The target is the ATP-dependent Clp protease adapter protein ClpS from Actinomycetes.

Target sequence: MSTYPNLEAPPLSSAETHQQVSLSQQSMPESERPWQTVVWDDPVNLMSYVSFVFQRHFGYTLQHAEDLMLRVHHDGHAIVAEGSREKMEMHVEAMHDYGLWSTLRQAGTP

Starting binder sequence: SPLTEIELEILERFDEIYFKIENGGDREEIAKMLLEVKEDIEKNELDELFYEELNMLIDQLASL

Folding the sequences together gives this model.
Amino acid sequence: MSTYPNLEAPPLSSAETHQQVSLSQQSMPESERPWQTVVWDDPVNLMSYVSFVFQRHFGYTLQHAEDLMLRVHHDGHAIVAEGSREKMEMHVEAMHDYGLWSTLRQAGTP
Amino acid sequence: SPLTEIELEILERFDEIYFKIENGGDREEIAKMLLEVKEDIEKNELDELFYEELNMLIDQLASL
């Protein structure tokens, strides 16, 4: 049972949805673009640990958490949440507390 | 650390089991590892997320 609020952080989980959202966000004025929590690959962290953190912190299903973890592993990073700057910044700090490499990014930035 | 030492140990064993399954490891050895992990999850009363990962690995072994 998750006690974390995740109503503001819909995951970007499908390749088609991800591509379409990224292209449309590039056309928006900067002040209207949402912010993103990015997690970067780190060779010392266990794949199961990364997946577990996504489940525990974001309340994601095992399947979604594993999909994101595999993107981190294979692509070098993944956008794990999107929303307000303040909320995404809090997620970045939480990822750091878990020992993951994470940064804040504004959507639509190349 | 936001996880206990036993929780981190269980996650390490999950990764070891996963890689043994992916690399064609001995099925009987893997099943024993899964049983031992299950017993430790139960003994330490770990939360449902550990059972979800365990069951996924059991399903992966069964699909070989």
């Amino acid at each position: 049972m998750s006690t974390y609020p995740n109503l503001e952080a819909p995951p970007l989980s499908s390749a088609e949805t991800h591509q379409q959202v990224s292209l449309s966000q590039q056309s928006m004025p900067e002040s209207e673009r949402p912010w993103q929590t990015v997690v970067w690959d780190d060779p010392v962290n266990l794949m199961s640990y990364v997946s577990f953190v996504f489940q525990r912190h974001f309340g994601y299903t095992l399947q979604h958490a594993e999909d994101l973890m595999l993107r981190v592993h294979h692509d070098g990073h993944a956008i794990v949440a999107e929303g307000s700057r303040e909320k995404m910044e809090m997620h970045v700090e939480a990822m750091h507390d878990y020992g993951l490499w994470s940064t804040l990014r504004q959507a639509g930035t190349p | 650390s936001p996880l206990t030492e036993i929780e981190l140990e269980i996650l390490e064993r999950f990764d070891e089991i996963y890689f043994k399954i992916e690399n064609g490891g001995d099925r009987e050895e893997i099943a024993k590892m899964l049983l031992e992990v299950k017993e430790d999850i139960e003994k330490n009363e770990l939360d449902e997320l550990f059972y979800e990962e365990l069951n996924m690995l059991i399903d992966q072994l069964a699909s070989l």

Every structure and effect reported here is computed from a prediction of the interface, and none is measured.

Trial 1, Phe50Met/Glu52Leu in the binder, is predicted to destabilize the complex relative to the starting design. In helix 3, binder Phe50 rests against target Phe52, while binder Glu52 only grazes target Gln55 and Leu62. Losing the aromatic pairing may be the cost, but the variant cannot be placed reliably on the target. The starting design remains the incumbent.

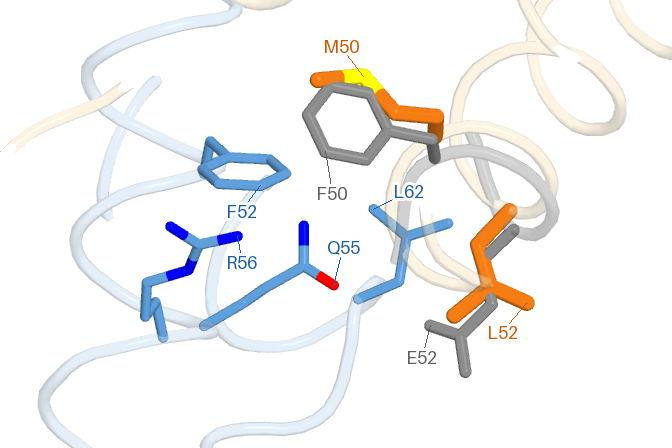
Phe50Met/Glu52Leu near target Phe52, Gln55, Arg56 and Leu62, with old side chains gray, new ones orange and target residues blue. Only one of the repeated predictions is pictured each time, with dashes for its possible hydrogen bonds; only those that persist from model to model count as bonds in the text.

In trial 2, Pro2Thr/Asp15Gln is strongly disfavored by the calculation. Binder Pro2 hardly reaches target Asp97, but Asp15, in binder helix 1, hydrogen-bonds to the backbone of target Met47 and Ser48 and to the Ser48 side chain. A short carboxylate suits such clustered donors, and the longer, neutral glutamine probably matches them poorly.

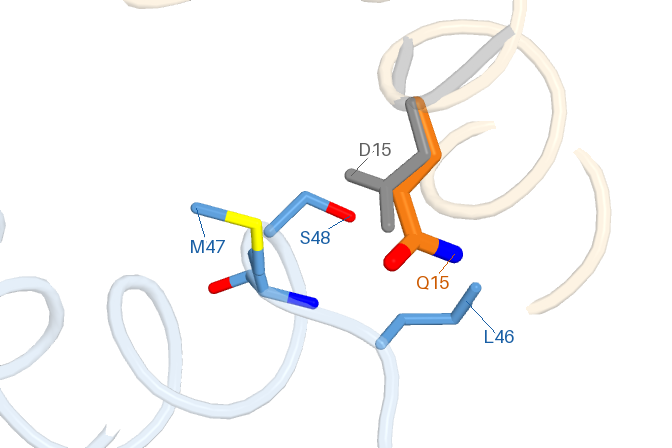
Asp15Gln, overlaid on the incumbent's pose, with target Leu46, Met47 and Ser48.

Leu11Ala/Glu53Asp, trial 3, is expected to reduce affinity sharply. Binder Leu11 in helix 1 nestles among target Ser48, Tyr49 and Phe52, a surface that alanine would largely leave uncovered. Aspartate at binder position 53 also retains a negative charge where the incumbent approaches target Glu66.

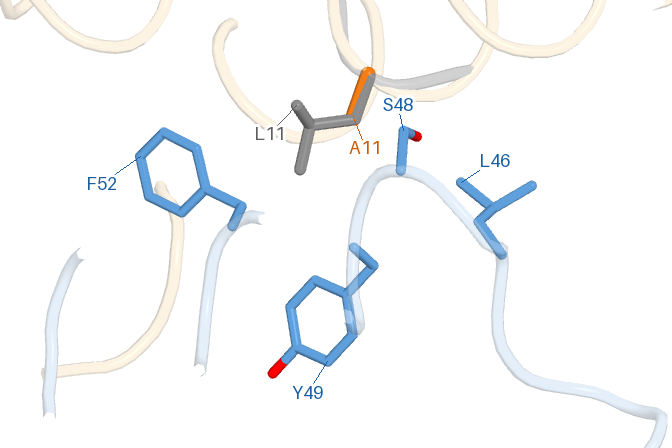
Leu11Ala, overlaid on the incumbent's pose, with target Leu46, Ser48, Tyr49 and Phe52.

Trial 4, Leu3Glu/Phe19Ile/Leu49Ala, is predicted to destabilize the complex greatly. Three hydrophobic binder residues change together: Leu3 covers target Tyr49 and Phe52, Phe19 meets target Met47, and Leu49 lies across target Phe52, Gln55 and Arg56. Adding a charge and trimming side chains plausibly erodes this packing, although the individual effects cannot be separated.

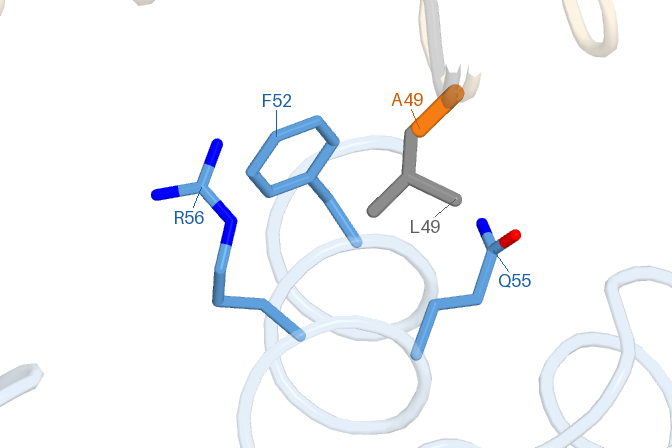
Leu49Ala, overlaid on the incumbent's pose, with target Phe52, Gln55 and Arg56.

With Leu11Phe/Glu12Tyr, trial 5 is expected to reduce affinity. Binder Leu11 faces target Ser48, Tyr49 and Phe52, and its neighbor Glu12 leans on target Leu46. Both become aromatic, but no dependable binding mode emerges, so the contacts do not reveal which ring is responsible.

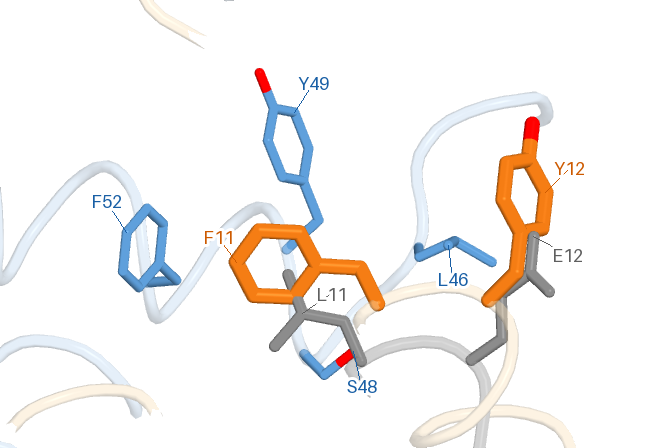
Leu11Phe/Glu12Tyr with target Leu46, Ser48, Tyr49 and Phe52.

Trial 6 introduces Glu12Arg/Asp47Arg, which the calculation heavily disfavors. Asp47, in a binder loop, forms a salt bridge with target Arg56, and arginine would turn that attraction into repulsion. This is a likely contributor, though the second charge reversal, beside target Leu46, may also matter.

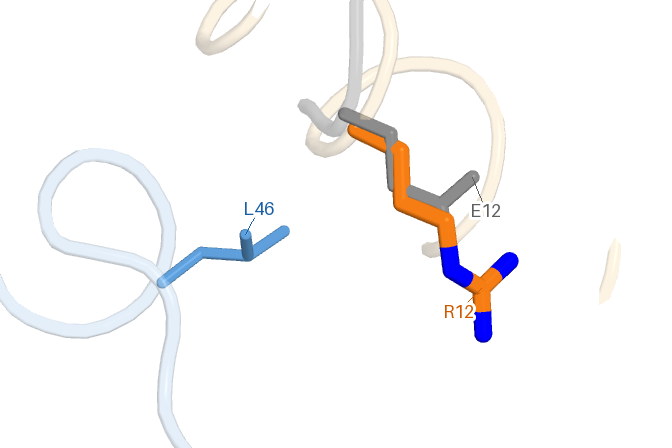
Glu12Arg beside target Leu46.

In trial 7, Glu7Gly/Asp15His/Phe19His is predicted to destabilize the complex severely. Histidines replace the carboxylate that engages target Met47 and Ser48 and the nonpolar ring against Met47. Binder Glu7 only skims target Arg56, but glycine there could loosen helix 1.

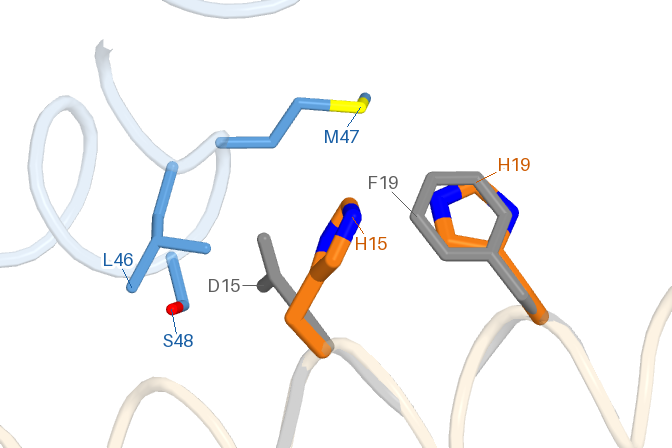
Asp15His/Phe19His, overlaid on the incumbent's pose, with target Leu46, Met47 and Ser48.

Leu3Met/Glu7Trp in trial 8 brings a large expected reduction in affinity. Methionine keeps binder position 3 hydrophobic beside target Tyr49 and Phe52, while tryptophan replaces an acid in marginal contact with target Arg56. The variant's placement is uncertain, and these contacts do not explain so large an effect.

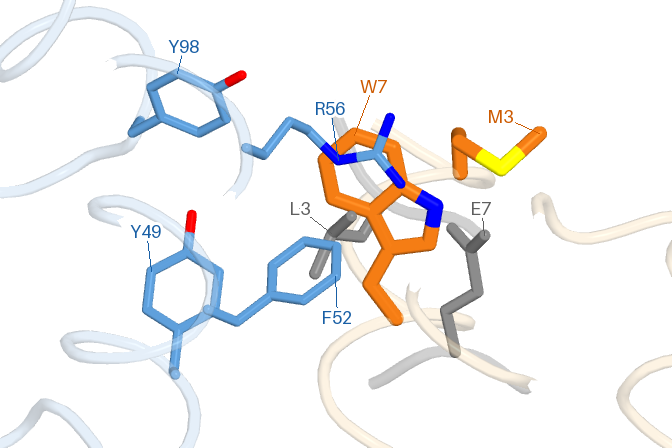
Leu3Met/Glu7Trp with target Tyr49, Phe52, Arg56 and Tyr98.

Trial 9, Phe14Tyr/Asp15Val, is strongly disfavored by the calculation. Binder Phe14 merely brushes target Ser48. Valine at position 15 is the likelier cause, since its side chain cannot accept hydrogen bonds from target Met47 and Ser48.

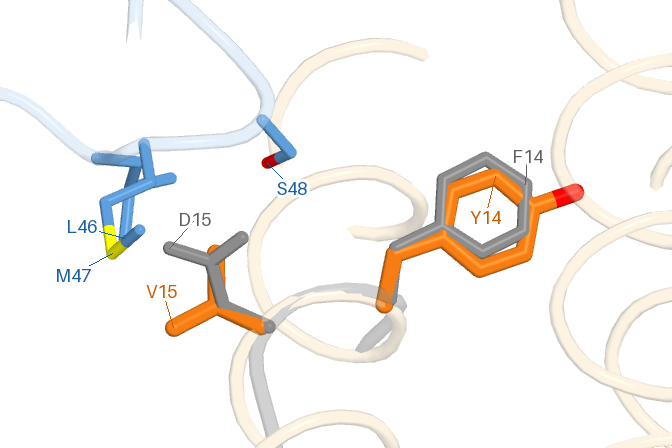
Phe14Tyr/Asp15Val, overlaid on the incumbent's pose, with target Leu46, Met47 and Ser48.

In trial 10, Glu12Lys/Phe50Val/Met56Val is predicted to destabilize the complex. Binder Phe50 contacts target Phe52, and binder Met56 reaches target Leu62 and Glu66. Valine is shorter and less suited to a helix, so both contacts may suffer. The effect of lysine beside target Leu46 is not isolated.

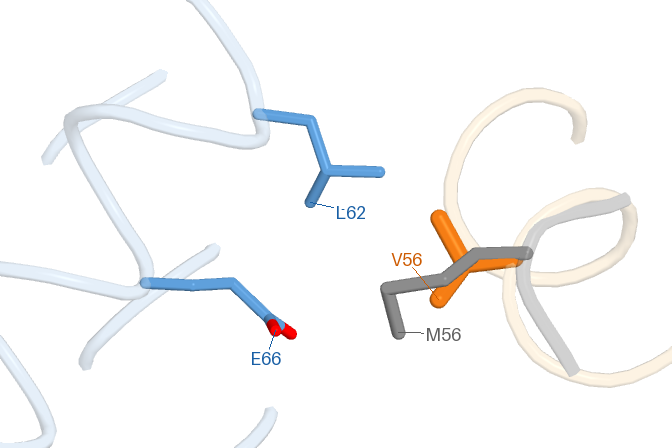
Met56Val, overlaid on the incumbent's pose, with target Leu62 and Glu66.

Phe50Glu/Glu52Asp, trial 11, is expected to reduce affinity. A carboxylate replaces the ring against target Phe52, and a peripheral acid near target Gln55 and Leu62 is shortened. Together with trials 1 and 10, this suggests that the phenyl ring at binder position 50 is useful.

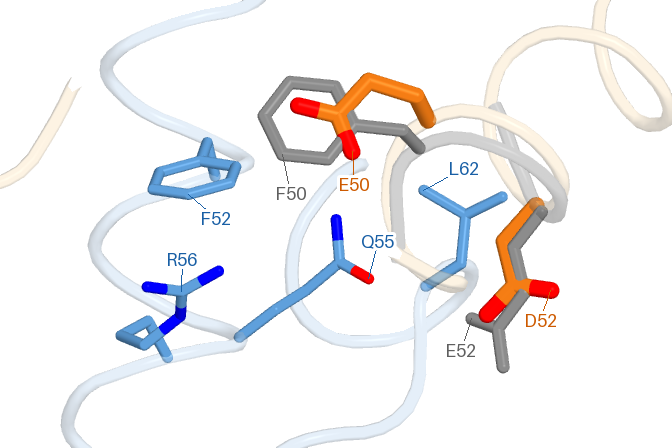
Phe50Glu/Glu52Asp with target Phe52, Gln55, Arg56 and Leu62.

Trial 12 makes the conservative substitutions Asp15Glu/Phe19Tyr, and the calculation disfavors them. Glutamate keeps the charge facing target Met47 and Ser48, which may be why the penalty is smaller than in earlier trials at binder position 15. Its extra length could still misalign the hydrogen bonds, and tyrosine adds a hydroxyl near target Met47.

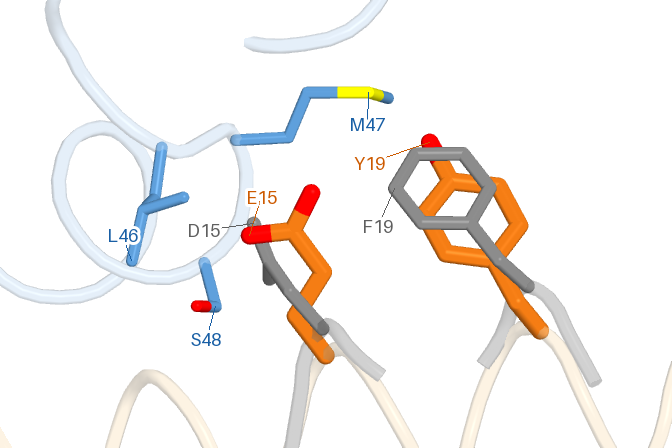
Asp15Glu/Phe19Tyr with target Leu46, Met47 and Ser48.

In trial 13, Glu7Gln/Asp15Leu/Glu52Phe is predicted to destabilize the complex greatly. Binder Glu7 and Glu52 sit at the fringe of the interface. Leucine resembles aspartate in shape but would leave the donors of target Met47 and Ser48 without their partner, which suggests that position 15 needs polarity as well as fit.

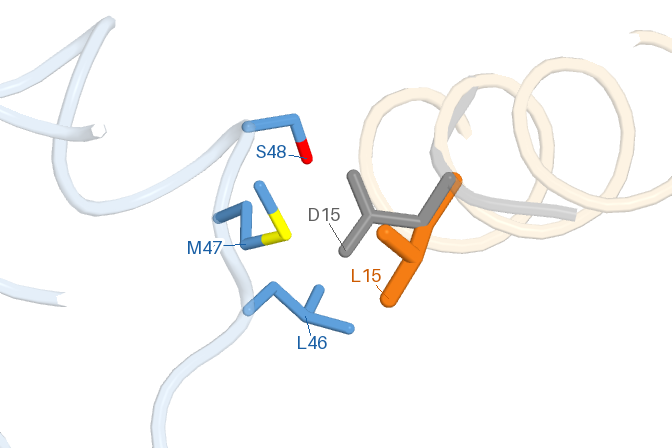
Asp15Leu, overlaid on the incumbent's pose, with target Leu46, Met47 and Ser48.

Leu3Ile/Leu11Val in trial 14 leaves expected affinity essentially unchanged. Both new side chains still meet target Tyr49 and Phe52. Binder Val11 touches target Ser48 without the former backbone hydrogen bond, while binder Pro2 gains one to target Arg56. This aromatic patch apparently accepts other branched hydrophobic residues, and the starting design stays the incumbent.

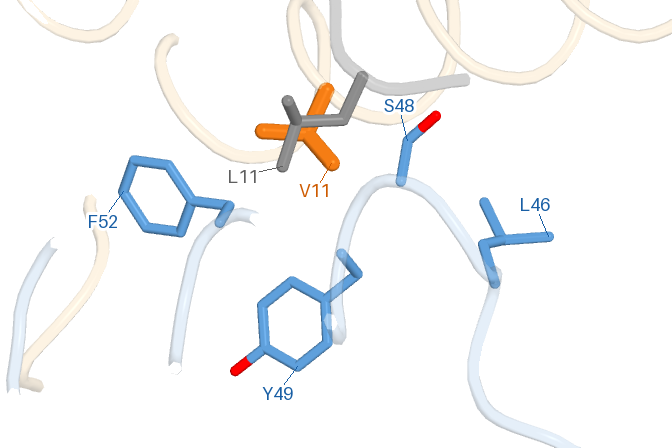
Leu11Val with target Leu46, Ser48, Tyr49 and Phe52.

Trial 15, Leu3Pro/Leu11Phe, is predicted to stabilize the complex greatly and becomes the incumbent. Binder Phe11 keeps the backbone hydrogen bond to target Ser48 and lies against Ser48, Tyr49 and Phe52. Pro3, in the binder's N-terminal loop, holds target Tyr49 but releases Phe52. Binder Phe14 now packs against target Ser48 where Asp15 no longer does, and binder Leu8 leaves target Tyr49.

A phenyl ring plausibly complements the two target aromatics, and the compact proline may make room for it or stiffen the loop. Leu11Phe also appears in the disfavored trial 5, so the accompanying substitution matters, and neither change earns the credit alone.

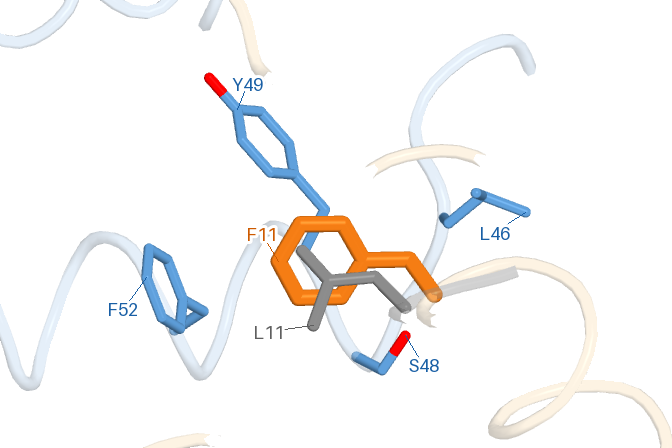
Leu11Phe with target Leu46, Ser48, Tyr49 and Phe52.

In trial 16, Ser1Tyr/Asp15Ser is expected to reduce affinity sharply from the new incumbent. Binder Ser1 makes only glancing contact with target Tyr49, Asp97 and Tyr98. Serine at position 15 can form hydrogen bonds, but being short and neutral, it probably cannot reproduce aspartate's network with target Met47 and Ser48.

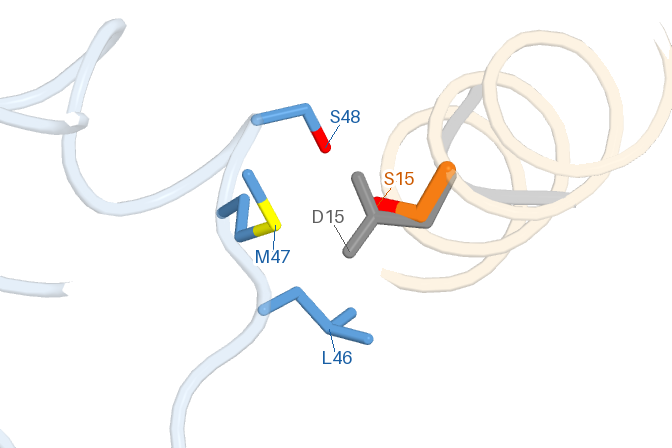
Asp15Ser, overlaid on the incumbent's pose, with target Leu46, Met47 and Ser48.

Phe11Met/Asp47Glu/Phe50Tyr, trial 17, is strongly disfavored by the calculation. It removes the ring facing target Tyr49 and Phe52, lengthens the acid paired with target Arg56, and adds a hydroxyl near target Phe52. Any of these could disturb the fit, and the modelled complex is too uncertain to distinguish them.

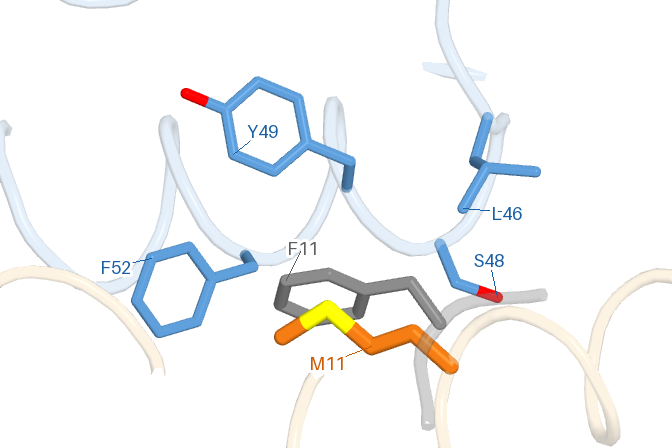
Phe11Met with target Leu46, Ser48, Tyr49 and Phe52.

Trial 18, Phe11Thr/Phe14Leu, is predicted to destabilize the complex severely. Both original rings touch target Ser48, and binder Phe11 also spans target Tyr49 and Phe52. A small, polar threonine would probably cover that aromatic surface poorly.

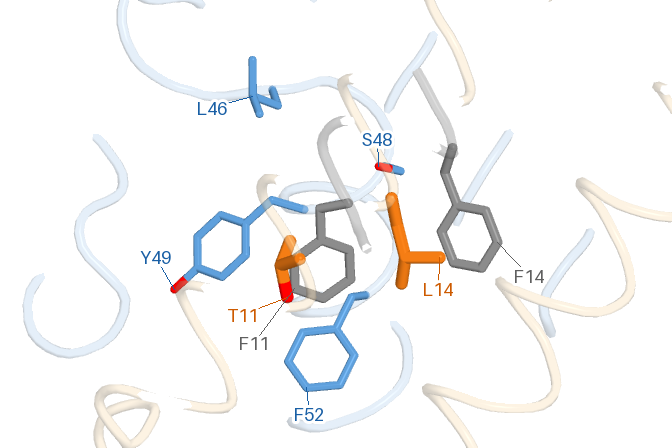
Phe11Thr/Phe14Leu with target Leu46, Ser48, Tyr49 and Phe52.

In trial 19, Glu12Lys/Phe14Leu/Gln60Met is expected to enhance affinity and is carried forward. Binder Lys12 and Leu14 preserve the contacts with target Leu46 and Ser48, respectively, while Met60 in binder helix 3 has no consistent target partner. New packing appears between binder Asp47 and target Phe52, and between binder Glu53 and target Ser48. The binder may settle more closely, but no single substitution can be credited. The tolerance of Leu14 here points to Phe11Thr as the main liability in trial 18.

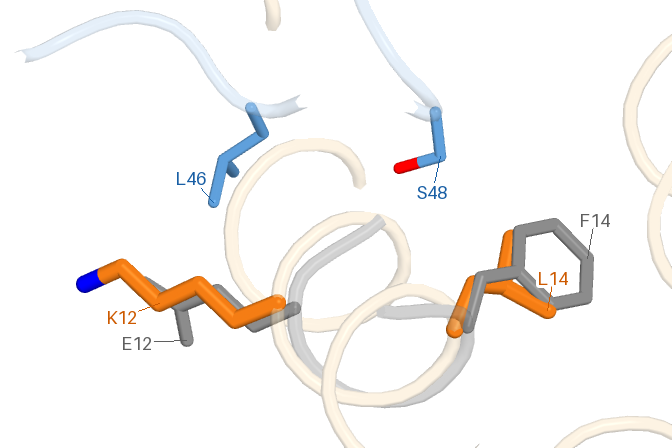
Glu12Lys/Phe14Leu with target Leu46 and Ser48.

The best design overall carries Leu3Pro/Leu11Phe/Glu12Lys/Phe14Leu/Gln60Met. The calculation strongly favors it over the start, and its interface is predicted with confidence.

Final binder sequence: SPPTEIELEIFKRLDEIYFKIENGGDREEIAKMLLEVKEDIEKNELDELFYEELNMLIDMLASL

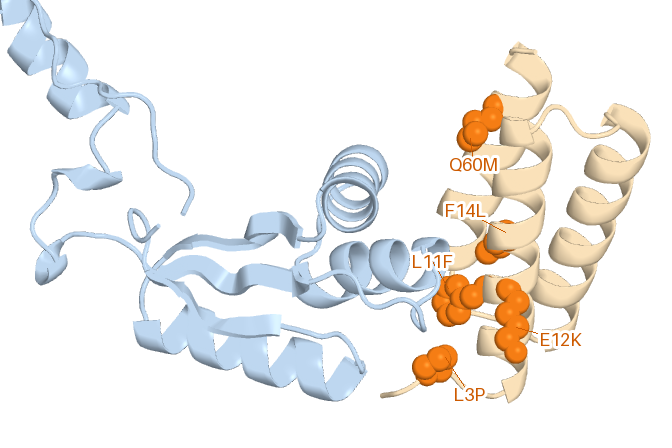
The final complex, with the target pale blue, the binder pale orange and side chains that differ from the start as orange spheres.

The predictions favor a binder that combines a precise polar anchor with hydrophobic cover. The anchor is binder Asp15, hydrogen-bonded to target Met47 and Ser48. Every variant replacing it is disfavored, even with glutamate, although each also carries other substitutions. Over target Tyr49 and Phe52, the favored combination is binder Phe11 with Pro3, supported by the nonpolar Leu49 and Phe50. Binder Tyr18 and Phe19 set aromatic rings against target Met47, and binder Met56 extends to target Leu62 and Glu66.

Binder positions 12 and 14 appear more permissive, accepting lysine and leucine. Aspartate is retained at binder position 47, pairing with target Arg56 in earlier incumbents and resting against target Phe52 in the final design. Binder Glu53 remains close to the like charge of target Glu66, and removing that charge is untested. The predictions argue against replacing binder Asp15, reversing the charge at position 47, or placing polar or very small side chains at positions 3, 11, 49 and 50.